# Designing a Minibinder Against a RiboL-PSP-HEPN Domain-Containing Protein

The target is a RiboL-PSP-HEPN domain-containing protein from Pseudomonadota.

Target sequence: MNPLPPGSPLGTFATGGMPQQYVHDTTANIYKNTPLALLGPKWDQLLAEARSLSSAGQHAIAIIIAAAAGEWATEFVLERLMDAVKDHSKSVRDLIDMSERLLVTWSFEGDRVREAFHDLTGEHPDRQSWWGDWMWSRRQRHDIAHRGVLTANATAANKCIDVAALHIAYLTEVLKKRAP

Starting binder: FELAGIVNFLYRIMNPEQQEFFLPFLERFHRAKRAGASEEELQRMLDDFHDEFEEWHRRMRRARR

Computed backbone of the complex, before any changes:
Amino acid sequence: MNPLPPGSPLGTFATGGMPQQYVHDTTANIYKNTPLALLGPKWDQLLAEARSLSSAGQHAIAIIIAAAAGEWATEFVLERLMDAVKDHSKSVRDLIDMSERLLVTWSFEGDRVREAFHDLTGEHPDRQSWWGDWMWSRRQRHDIAHRGVLTANATAANKCIDVAALHIAYLTEVLKKRAP
Amino acid sequence: FELAGIVNFLYRIMNPEQQEFFLPFLERFHRAKRAGASEEELQRMLDDFHDEFEEWHRRMRRARR
């Protein structure tokens, strides 16, 4: 039973109806300001928090944080792939730097981001065995955040956490292969 | 990473308004590279486009107020 610290962006997520971009942006700001020498993988910290919250009976919050961990890993992997692409040439580097000034929503739920990921990596995340469970977990998060559904159980929360871990493992393997 | 994949990736992550602005340049850039343009030529194309981007981006920020 460890409530989120005052001023923590994650401490407000129990209310539902909160936009996905707000959850992502808030989480990213916390980890952006932490010295690299003190960070483990950011999503491992989020998943550990989700498991602790689920064990304490805070299942809806655990689902939101597990989804945030997966979204953070997606953004991180895509950003690292874009960084690796910058080594293609100086002109490509400058083009990527220019494009990074645009607001982009990183989500595999839409076809555009998945097709972009495929164009860059050759990978098909929507063909992975866990993909259906990942999409189901995103629906749970959506219902909590946008429809005010606060009823969740341990089975649902733990499944959302487990599939987020599979999603992240997949993403980190792709990154390892494409940007060693 | 192949240039065609990079160009497609960038295009697909943009919204329709950004795509409309970027697509003509992305096609010219990729075509020039395939035709053997030097890195200096590609950089000049990009430098010119960067000026267009800064003006376009400034207009977009004003329009959203």
């Amino acid at each position: 039973m460890n409530p989120l610290p005052p001023g923590s962006p994650l401490g407000t997520f129990a209310t539902g109806g909160m936009p996905q971009q707000y959850v992502h942006d808030t989480t990213a700001n916390i980890y952006k300001n932490t010295p690299l020498a003190l960070l483990g993988p950011k999503w491992d910290q989020l998943l550990a928090e989700a498991r602790s919250l689920s064990s304490a009976g805070q299942h809806a919050i655990a689902i939101i944080i597990a989804a945030a961990a997966g979204e953070w890993a997606t953004e991180f992997v895509l950003e690292r792939l874009m960084d690796a692409v910058k080594d293609h040439s100086k002109s490509v580097r400058d083009l990527i730097d220019m494009s990074e000034r645009l607001l982009v929503t990183w989500s595999f739920e839409g076809d555009r981001v998945r097709e972009a990921f495929h164009d860059l990596t050759g990978e098909h995340p929507d063909r992975q065995s866990w993909w259906g469970d990942w999409m189901w977990s995103r629906r749970q998060r959506h219902d909590i955040a946008h429809r005010g559904v606060l009823t969740a159980n341990a089975t649902a929360a733990n499944k959302c956490i487990d599939v987020a871990a599979l999603h992240i493992a997949y993403l980190t393997e792709v990154l390892k292969k494409r940007a060693p | 990473f192949e240039l065609a994949g990079i160009v497609n990736f960038l295009y697909r992550i943009m919204n329709p308004e950004q795509q409309e602005f970027f697509l003509p340049f992305l096609e010219r850039f990729h075509r020039a590279k395939r035709a053997g343009a030097s890195e200096e030529e590609l950089q000049r194309m990009l430098d010119d486009f960067h000026d267009e981007f800064e003006e376009w981006h400034r207009r977009m920020r004003r329009a959203r107020r």

Every structure and every change in binding described here was computed; none was measured.

## Step 1: L3M/L10Q/Q18Y

These three mutations were made together in the starting design, and the set was predicted to weaken binding greatly, so the start remained the running best. Binder Leu10, on the first helix, had packed against target Leu95 and Ile96. Leu3 only grazed target His88 and Val92, while Gln18, on the second helix, lay against target Leu102. The model could not place the variant confidently, so there are no new contacts to compare. One likely factor is L10Q, which offers a polar side chain to two greasy target residues, but the set does not isolate it.

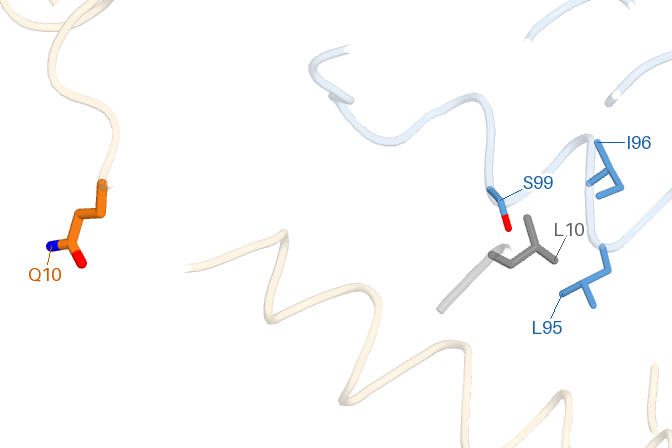
Close-up of L10Q, the variant laid onto the earlier design's pose, with the old side chain in gray, the new one in orange and target Leu95, Ile96 and Ser99 in blue. Here and below, any dashes link polar atoms that lie close in one sampled model; the text goes by what most predictions agree on, which may be fewer bonds.

## Step 2: F9L/R12P/Q43F

This set was applied to the same starting design. Predicted binding was sharply reduced, and the mutations were dropped. Binder Phe9 had filled a greasy patch formed by target Met82, Trp106, Ala116 and Leu120. One helical turn on, Arg12 made salt bridges to target Glu115 and Asp119, and its backbone hydrogen-bonded to target Arg112. On the third helix, Gln43 hydrogen-bonded to target Asp94. No trustworthy pose emerged for the variant. Proline cannot replace arginine's positive charge, which may be part of the reason, though all three changes are candidates.

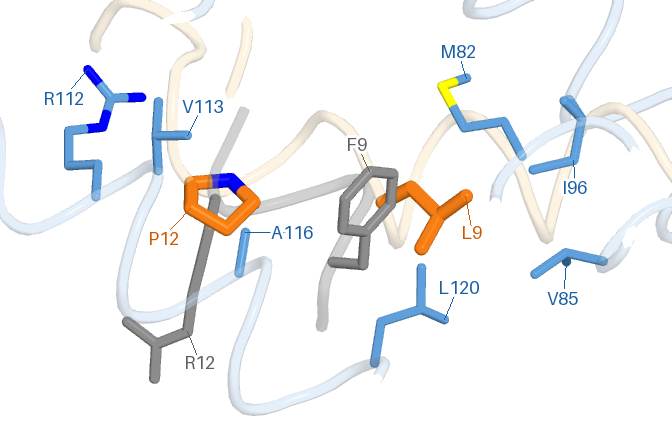
Close-up of F9L and R12P, the variant laid onto the earlier design's pose, with target residues including Met82, Arg112, Ala116 and Leu120.

## Step 3: N8H/I13L/F25Y

Again the starting design was the parent. This set was predicted to strengthen binding, a plain gain, and it became the running best. Binder His8 kept Asn8's packing against target Asp119. Residue 13 moved from target Val104 and Trp106 to Ile96 and Leu103, and its backbone now hydrogen-bonded with that of target Arg101. Tyr25 had no steady contact with the target. The whole pose shifted: binder Asn15 gained a hydrogen bond to target Glu100, while Met14 and Gln18 lost their packing on target Leu102. Leucine suits its new greasy neighbors, but the gain cannot be assigned to any one mutation.

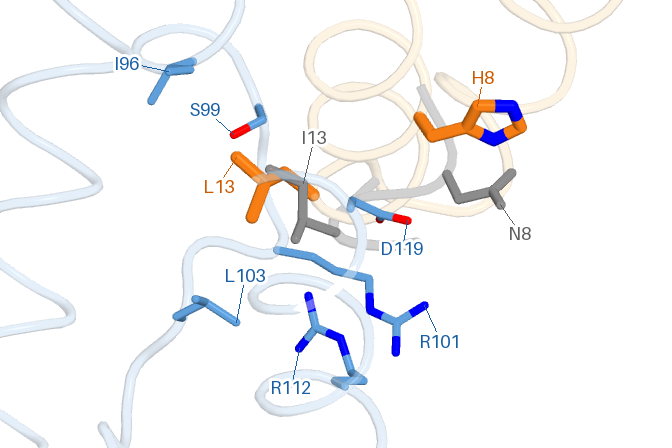
Close-up of I13L and N8H, the old binder laid onto the new pose, with target residues including Ile96, Leu103, Arg112 and Asp119.

## Step 4: L13E/L46F

Two mutations were tried on the new running best, and they were predicted to weaken binding by a large margin. Neither was kept. Binder Leu13 had been packed against target Ile96 and Leu103, and Leu46, on the third helix, against target Leu95. The variant's placement was too uncertain to read contacts from. Glutamate puts a negative charge where leucine had greasy neighbors, a plausible cause of trouble, although L46F may have contributed.

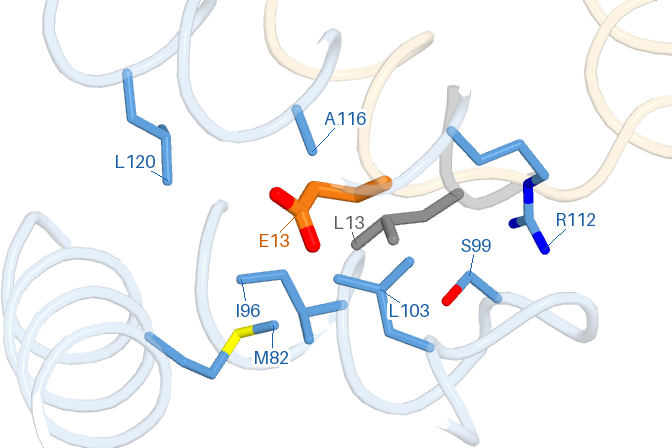
Close-up of L13E, the variant laid onto the earlier design's pose, with target residues including Ile96, Leu103, Ala116 and Leu120.

## Step 5: F1V/F9G

Both mutations cut down a phenylalanine. Predicted binding was much reduced, leaving the running best in place. Binder Phe1, in the loop before the first helix, had covered target Leu81, Ala84, Val85, Leu120 and Arg178. Phe9 had reached target Met82, Val85, Ile96, Ala116 and Leu120. No reliable pose came back for the variant. The likely reason is lost bulk: valine is smaller than phenylalanine, and glycine has no side chain to fill the space. The pair does not show which loss mattered more.

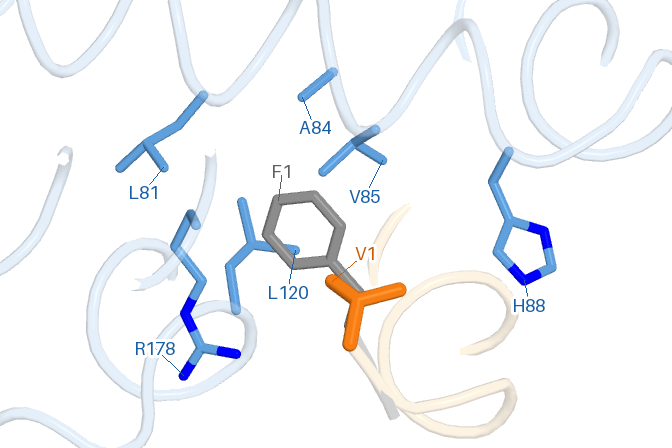
Close-up of F1V, the variant laid onto the earlier design's pose, with target residues including Leu81, Val85, Leu120 and Arg178.

## Step 6: R12V/D47Y/H50Y

This set mixed one first-helix mutation with two on the third helix. It was predicted to weaken binding greatly and was discarded. Here the new contacts could be read. Val12 packed against target Arg112, Val113 and Ala116, but Arg12's salt bridges to target Glu115 and Asp119 were gone, as was its backbone hydrogen bond. Tyr47 lost Asp47's hydrogen bond to target Ser91, and Tyr50 lost His50's to target Asp94. Binder His8 gained a hydrogen bond to target Asp119, evidently too little to compensate. Valine's lack of charge probably hurt beside two acidic residues.

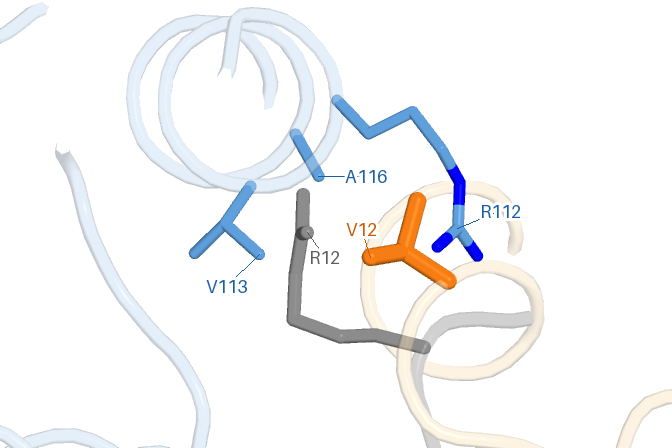
Close-up of R12V, the old binder laid onto the new pose, with target Arg112, Val113 and Ala116.

## Step 7: D47H/F49V/H57Y

All three mutations lay on the third helix. Binding was predicted to be far weaker, and the running best stood. His47 lost the hydrogen bond that Asp47 had made to target Ser91. Val49 no longer touched the target steadily, whereas Phe49 had packed against target Leu95; valine is probably too small to reach it. Tyr57 kept His57's contacts with target Met98 and Glu100, so those contacts do not explain the loss. On the first helix, Phe9 and Leu13 both came away from target Ile96.

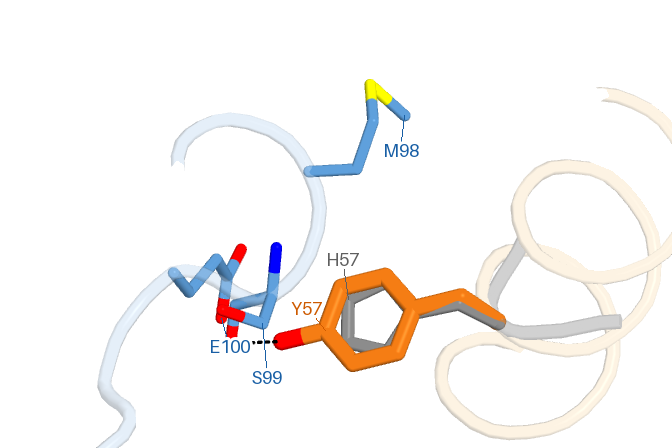
Close-up of H57Y, the old binder laid onto the new pose, with target Met98, Ser99 and Glu100.

## Step 8: A4E/I6V

Two first-helix mutations were made in the running best. Predicted binding was improved, again plainly, and the pair was carried forward. Glu4, like Ala4 before it, had no steady contact with the target. Val6 kept Ile6's packing on target Val92 and exchanged target His88 for Val85, while nearby Leu10 gained contact with Val92. A slightly smaller greasy side chain may fit better here, but these modest changes do not fully explain the gain, and A4E cannot be ruled out as a contributor.

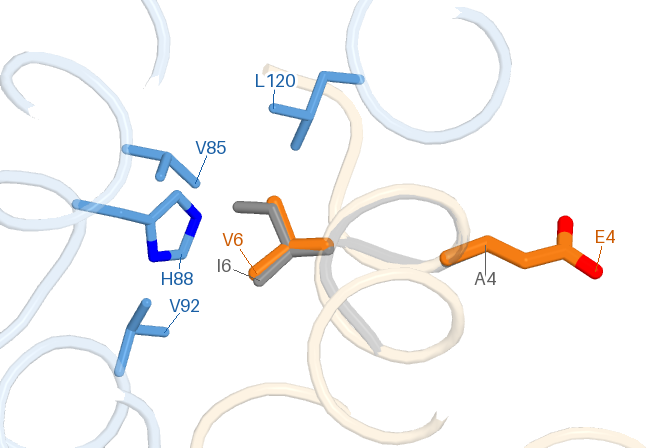
Close-up of I6V and A4E, with target Val85, His88, Val92 and Leu120.

## Step 9: R12K/F49T/F53L

Tested on the updated running best, this set was predicted to weaken binding greatly, and it went no further. Lys12 preserved much of Arg12's role: the backbone hydrogen bond to target Arg112, the packing and the salt bridge to Asp119. Only the salt bridge to Glu115 disappeared. Thr49 lost contact with target Leu95, and Leu53 kept target Met98 but not Leu95. The shared loss at Leu95 suggests that smaller side chains left this greasy spot poorly covered, though R12K may also have cost something.

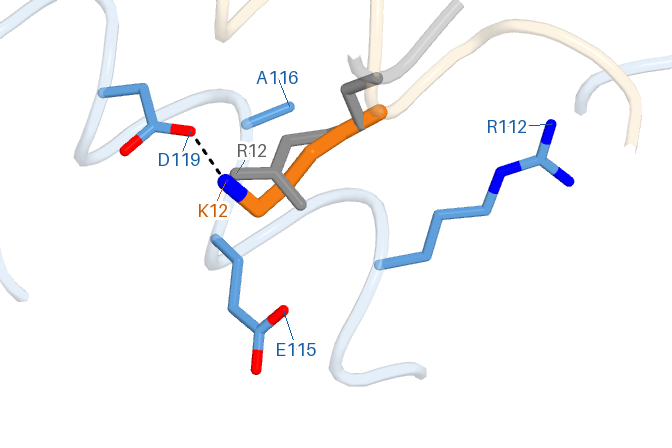
Close-up of R12K, with target Arg112, Glu115, Ala116 and Asp119.

## Step 10: L10Y/M14D/H57L

One mutation fell on the first helix, one in the loop after it and one on the third helix. Together they were predicted to reduce binding severely, so none was adopted. Binder Leu10 had packed against target Val92, Leu95 and Ile96, and His57 against Met98; Met14 made only slight contact. The variant could not be positioned with confidence. Tyrosine's larger, partly polar side chain may not suit the space leucine occupied, but the three effects cannot be separated.

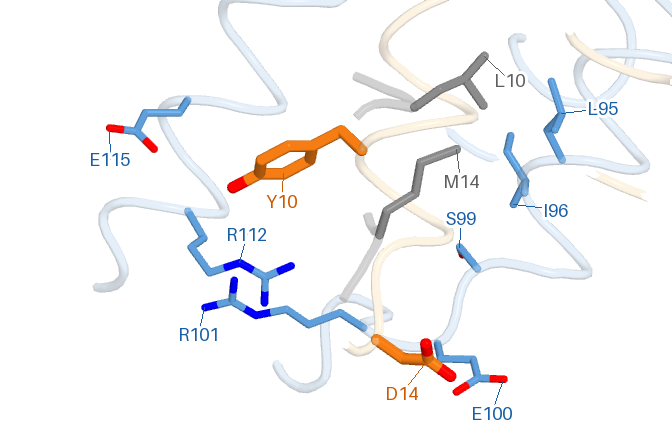
Close-up of L10Y and M14D, the variant laid onto the earlier design's pose, with target residues including Leu95, Ile96, Ser99 and Arg101.

## Step 11: F9Q/Q18Y/H50R

This set touched all three helices. Its predicted binding was far poorer, and the running best was retained. Phe9 had sat among target Met82, Val85, Ile96, Ala116 and Leu120. Gln18's side chain had hydrogen-bonded to the backbone of target Met98 and Glu100, and His50 had hydrogen-bonded to target Asp94. The new arrangement was too uncertain to interpret. Glutamine is a polar substitute in Phe9's mostly greasy surroundings, which probably counted against it.

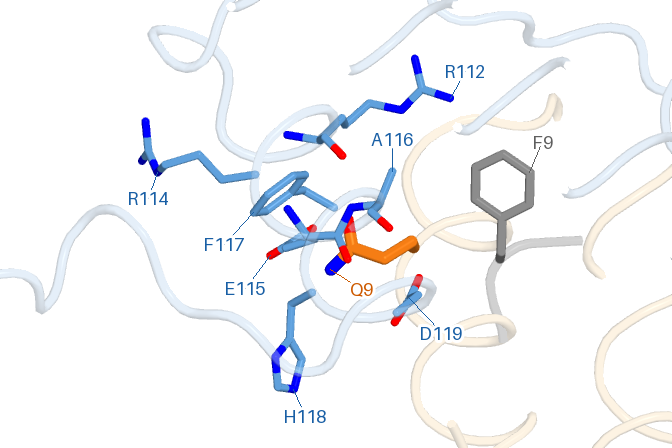
Close-up of F9Q, the variant laid onto the earlier design's pose, with target residues including Arg112, Glu115, Ala116 and Asp119.

## Step 12: F1Y/F9Y

Both phenylalanines became tyrosines, keeping the aromatic ring and adding a hydroxyl. Even so, the pair was predicted to weaken binding by a wide margin and was rejected. Phe1 had packed against target Leu81, Ala84, Val85 and Leu120, and Phe9 shared Val85 and Leu120 with it. The model settled on no dependable pose. A polar hydroxyl may be unwelcome in such greasy surroundings, at one position or both.

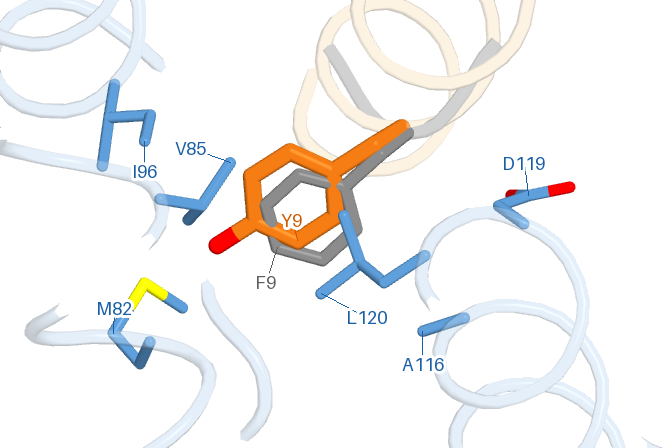
Close-up of F9Y, the variant laid onto the earlier design's pose, with target residues including Met82, Val85, Ile96 and Leu120.

## Step 13: L46H/F53V/R61N

These mutations were spread along the third helix. Predicted binding dropped heavily, and the running best did not change. Leu46 had packed against target Leu95, Phe53 against Leu95 and Met98, and Arg61 had only brushed Glu100. With the variant's pose unresolved, its contacts cannot be compared. L46H and F53V replaced greasy bulk with a polar and a smaller side chain, respectively, a likely but unproven cause.

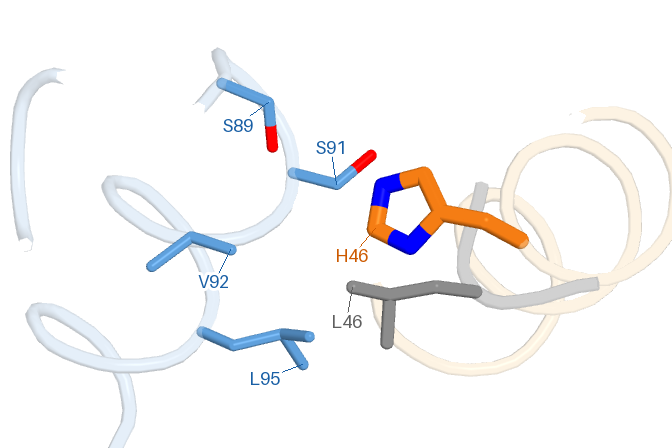
Close-up of L46H, the variant laid onto the earlier design's pose, with target Ser89, Ser91, Val92 and Leu95.

## Step 14: L3Y/F9V/R61N

This combination was predicted to weaken binding greatly, and it was set aside. Tyr3 gained packing on target Val92, but Val9 kept only Ala116 and Leu120, losing target Met82, Val85 and Ile96. Asn61 made no steady contact. The pose shifted, giving binder Glu2 a salt bridge to target Lys86 while His8 lost Asp119. Valine's smaller size probably explains Phe9's lost contacts, although the shift blurs the comparison.

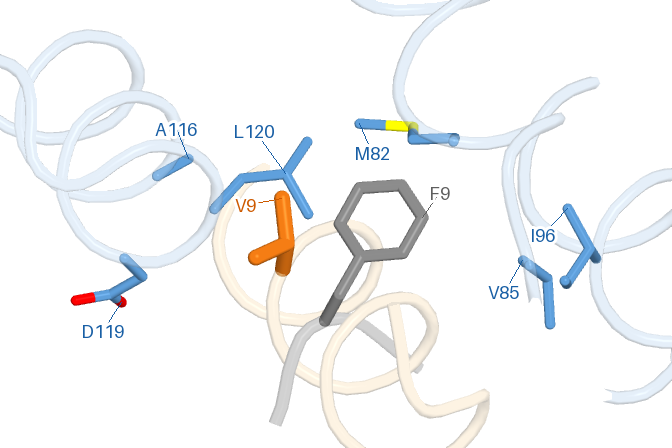
Close-up of F9V, with target residues including Met82, Val85, Ile96 and Leu120.

## Step 15: R12Q/L46M/F49Q

Here, too, the set was predicted to bind much more weakly, and it was not carried forward. Gln12 kept the backbone hydrogen bond to target Arg112 but lost the packing and both salt bridges. Met46 made only light contact around target Leu95, and Gln49 made no steady contact at all. Glutamine is uncharged, so it cannot replace arginine's attraction to target Glu115 and Asp119; how much that loss weighed against the others is unknown.

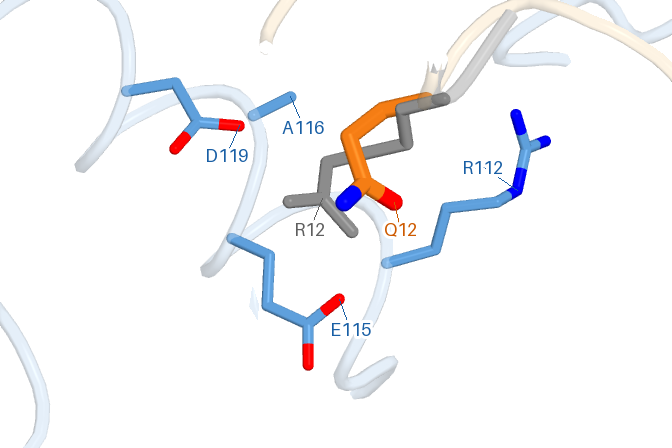
Close-up of R12Q, with target Arg112, Glu115, Ala116 and Asp119.

## The Best Design

The overall best is the design from step 8, which carries N8H, I13L, F25Y, A4E and I6V. Its binding is predicted to be far stronger than the starting design's.

Final binder: FELEGVVHFLYRLMNPEQQEFFLPYLERFHRAKRAGASEEELQRMLDDFHDEFEEWHRRMRRARR

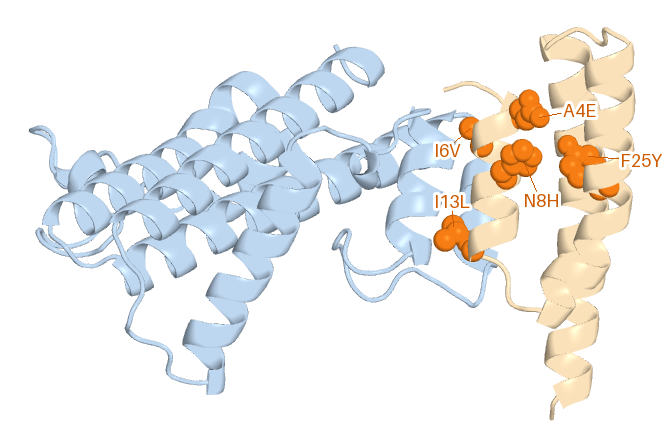
The whole final complex, with the target in pale blue, the binder in pale orange and the side chains that differ from the start as orange spheres.

## What This Target Wants from a Binder

The predictions favor a greasy first-helix face. Phe1 and Phe9 cover the patch around target Val85 and Leu120, and every set that replaced either one lost heavily, including the pair of tyrosines. Val6, Leu10 and Leu13 continue this face toward target Val92, Leu95, Ile96 and Leu103. Medium-sized, uncharged side chains appear to suit it.

Position 12 seems to call for arginine, which pairs with target Glu115 and Asp119. Proline, valine, lysine and glutamine all appeared in losing sets, though always with other mutations.

On the third helix, Leu46, Phe49 and Phe53 gather around target Leu95, with Phe53 also reaching Met98. Smaller or polar replacements there are best avoided, and the one larger replacement, L46F, fared no better in its set. Asp47 and His50 add hydrogen bonds to target Ser91 and Asp94, and the predictions favor keeping them. They also favor Gln18, which hydrogen-bonds to the target's backbone; both sets containing Q18Y lost.

Because every mutation was tested in company, these are patterns to test one at a time, not settled rules.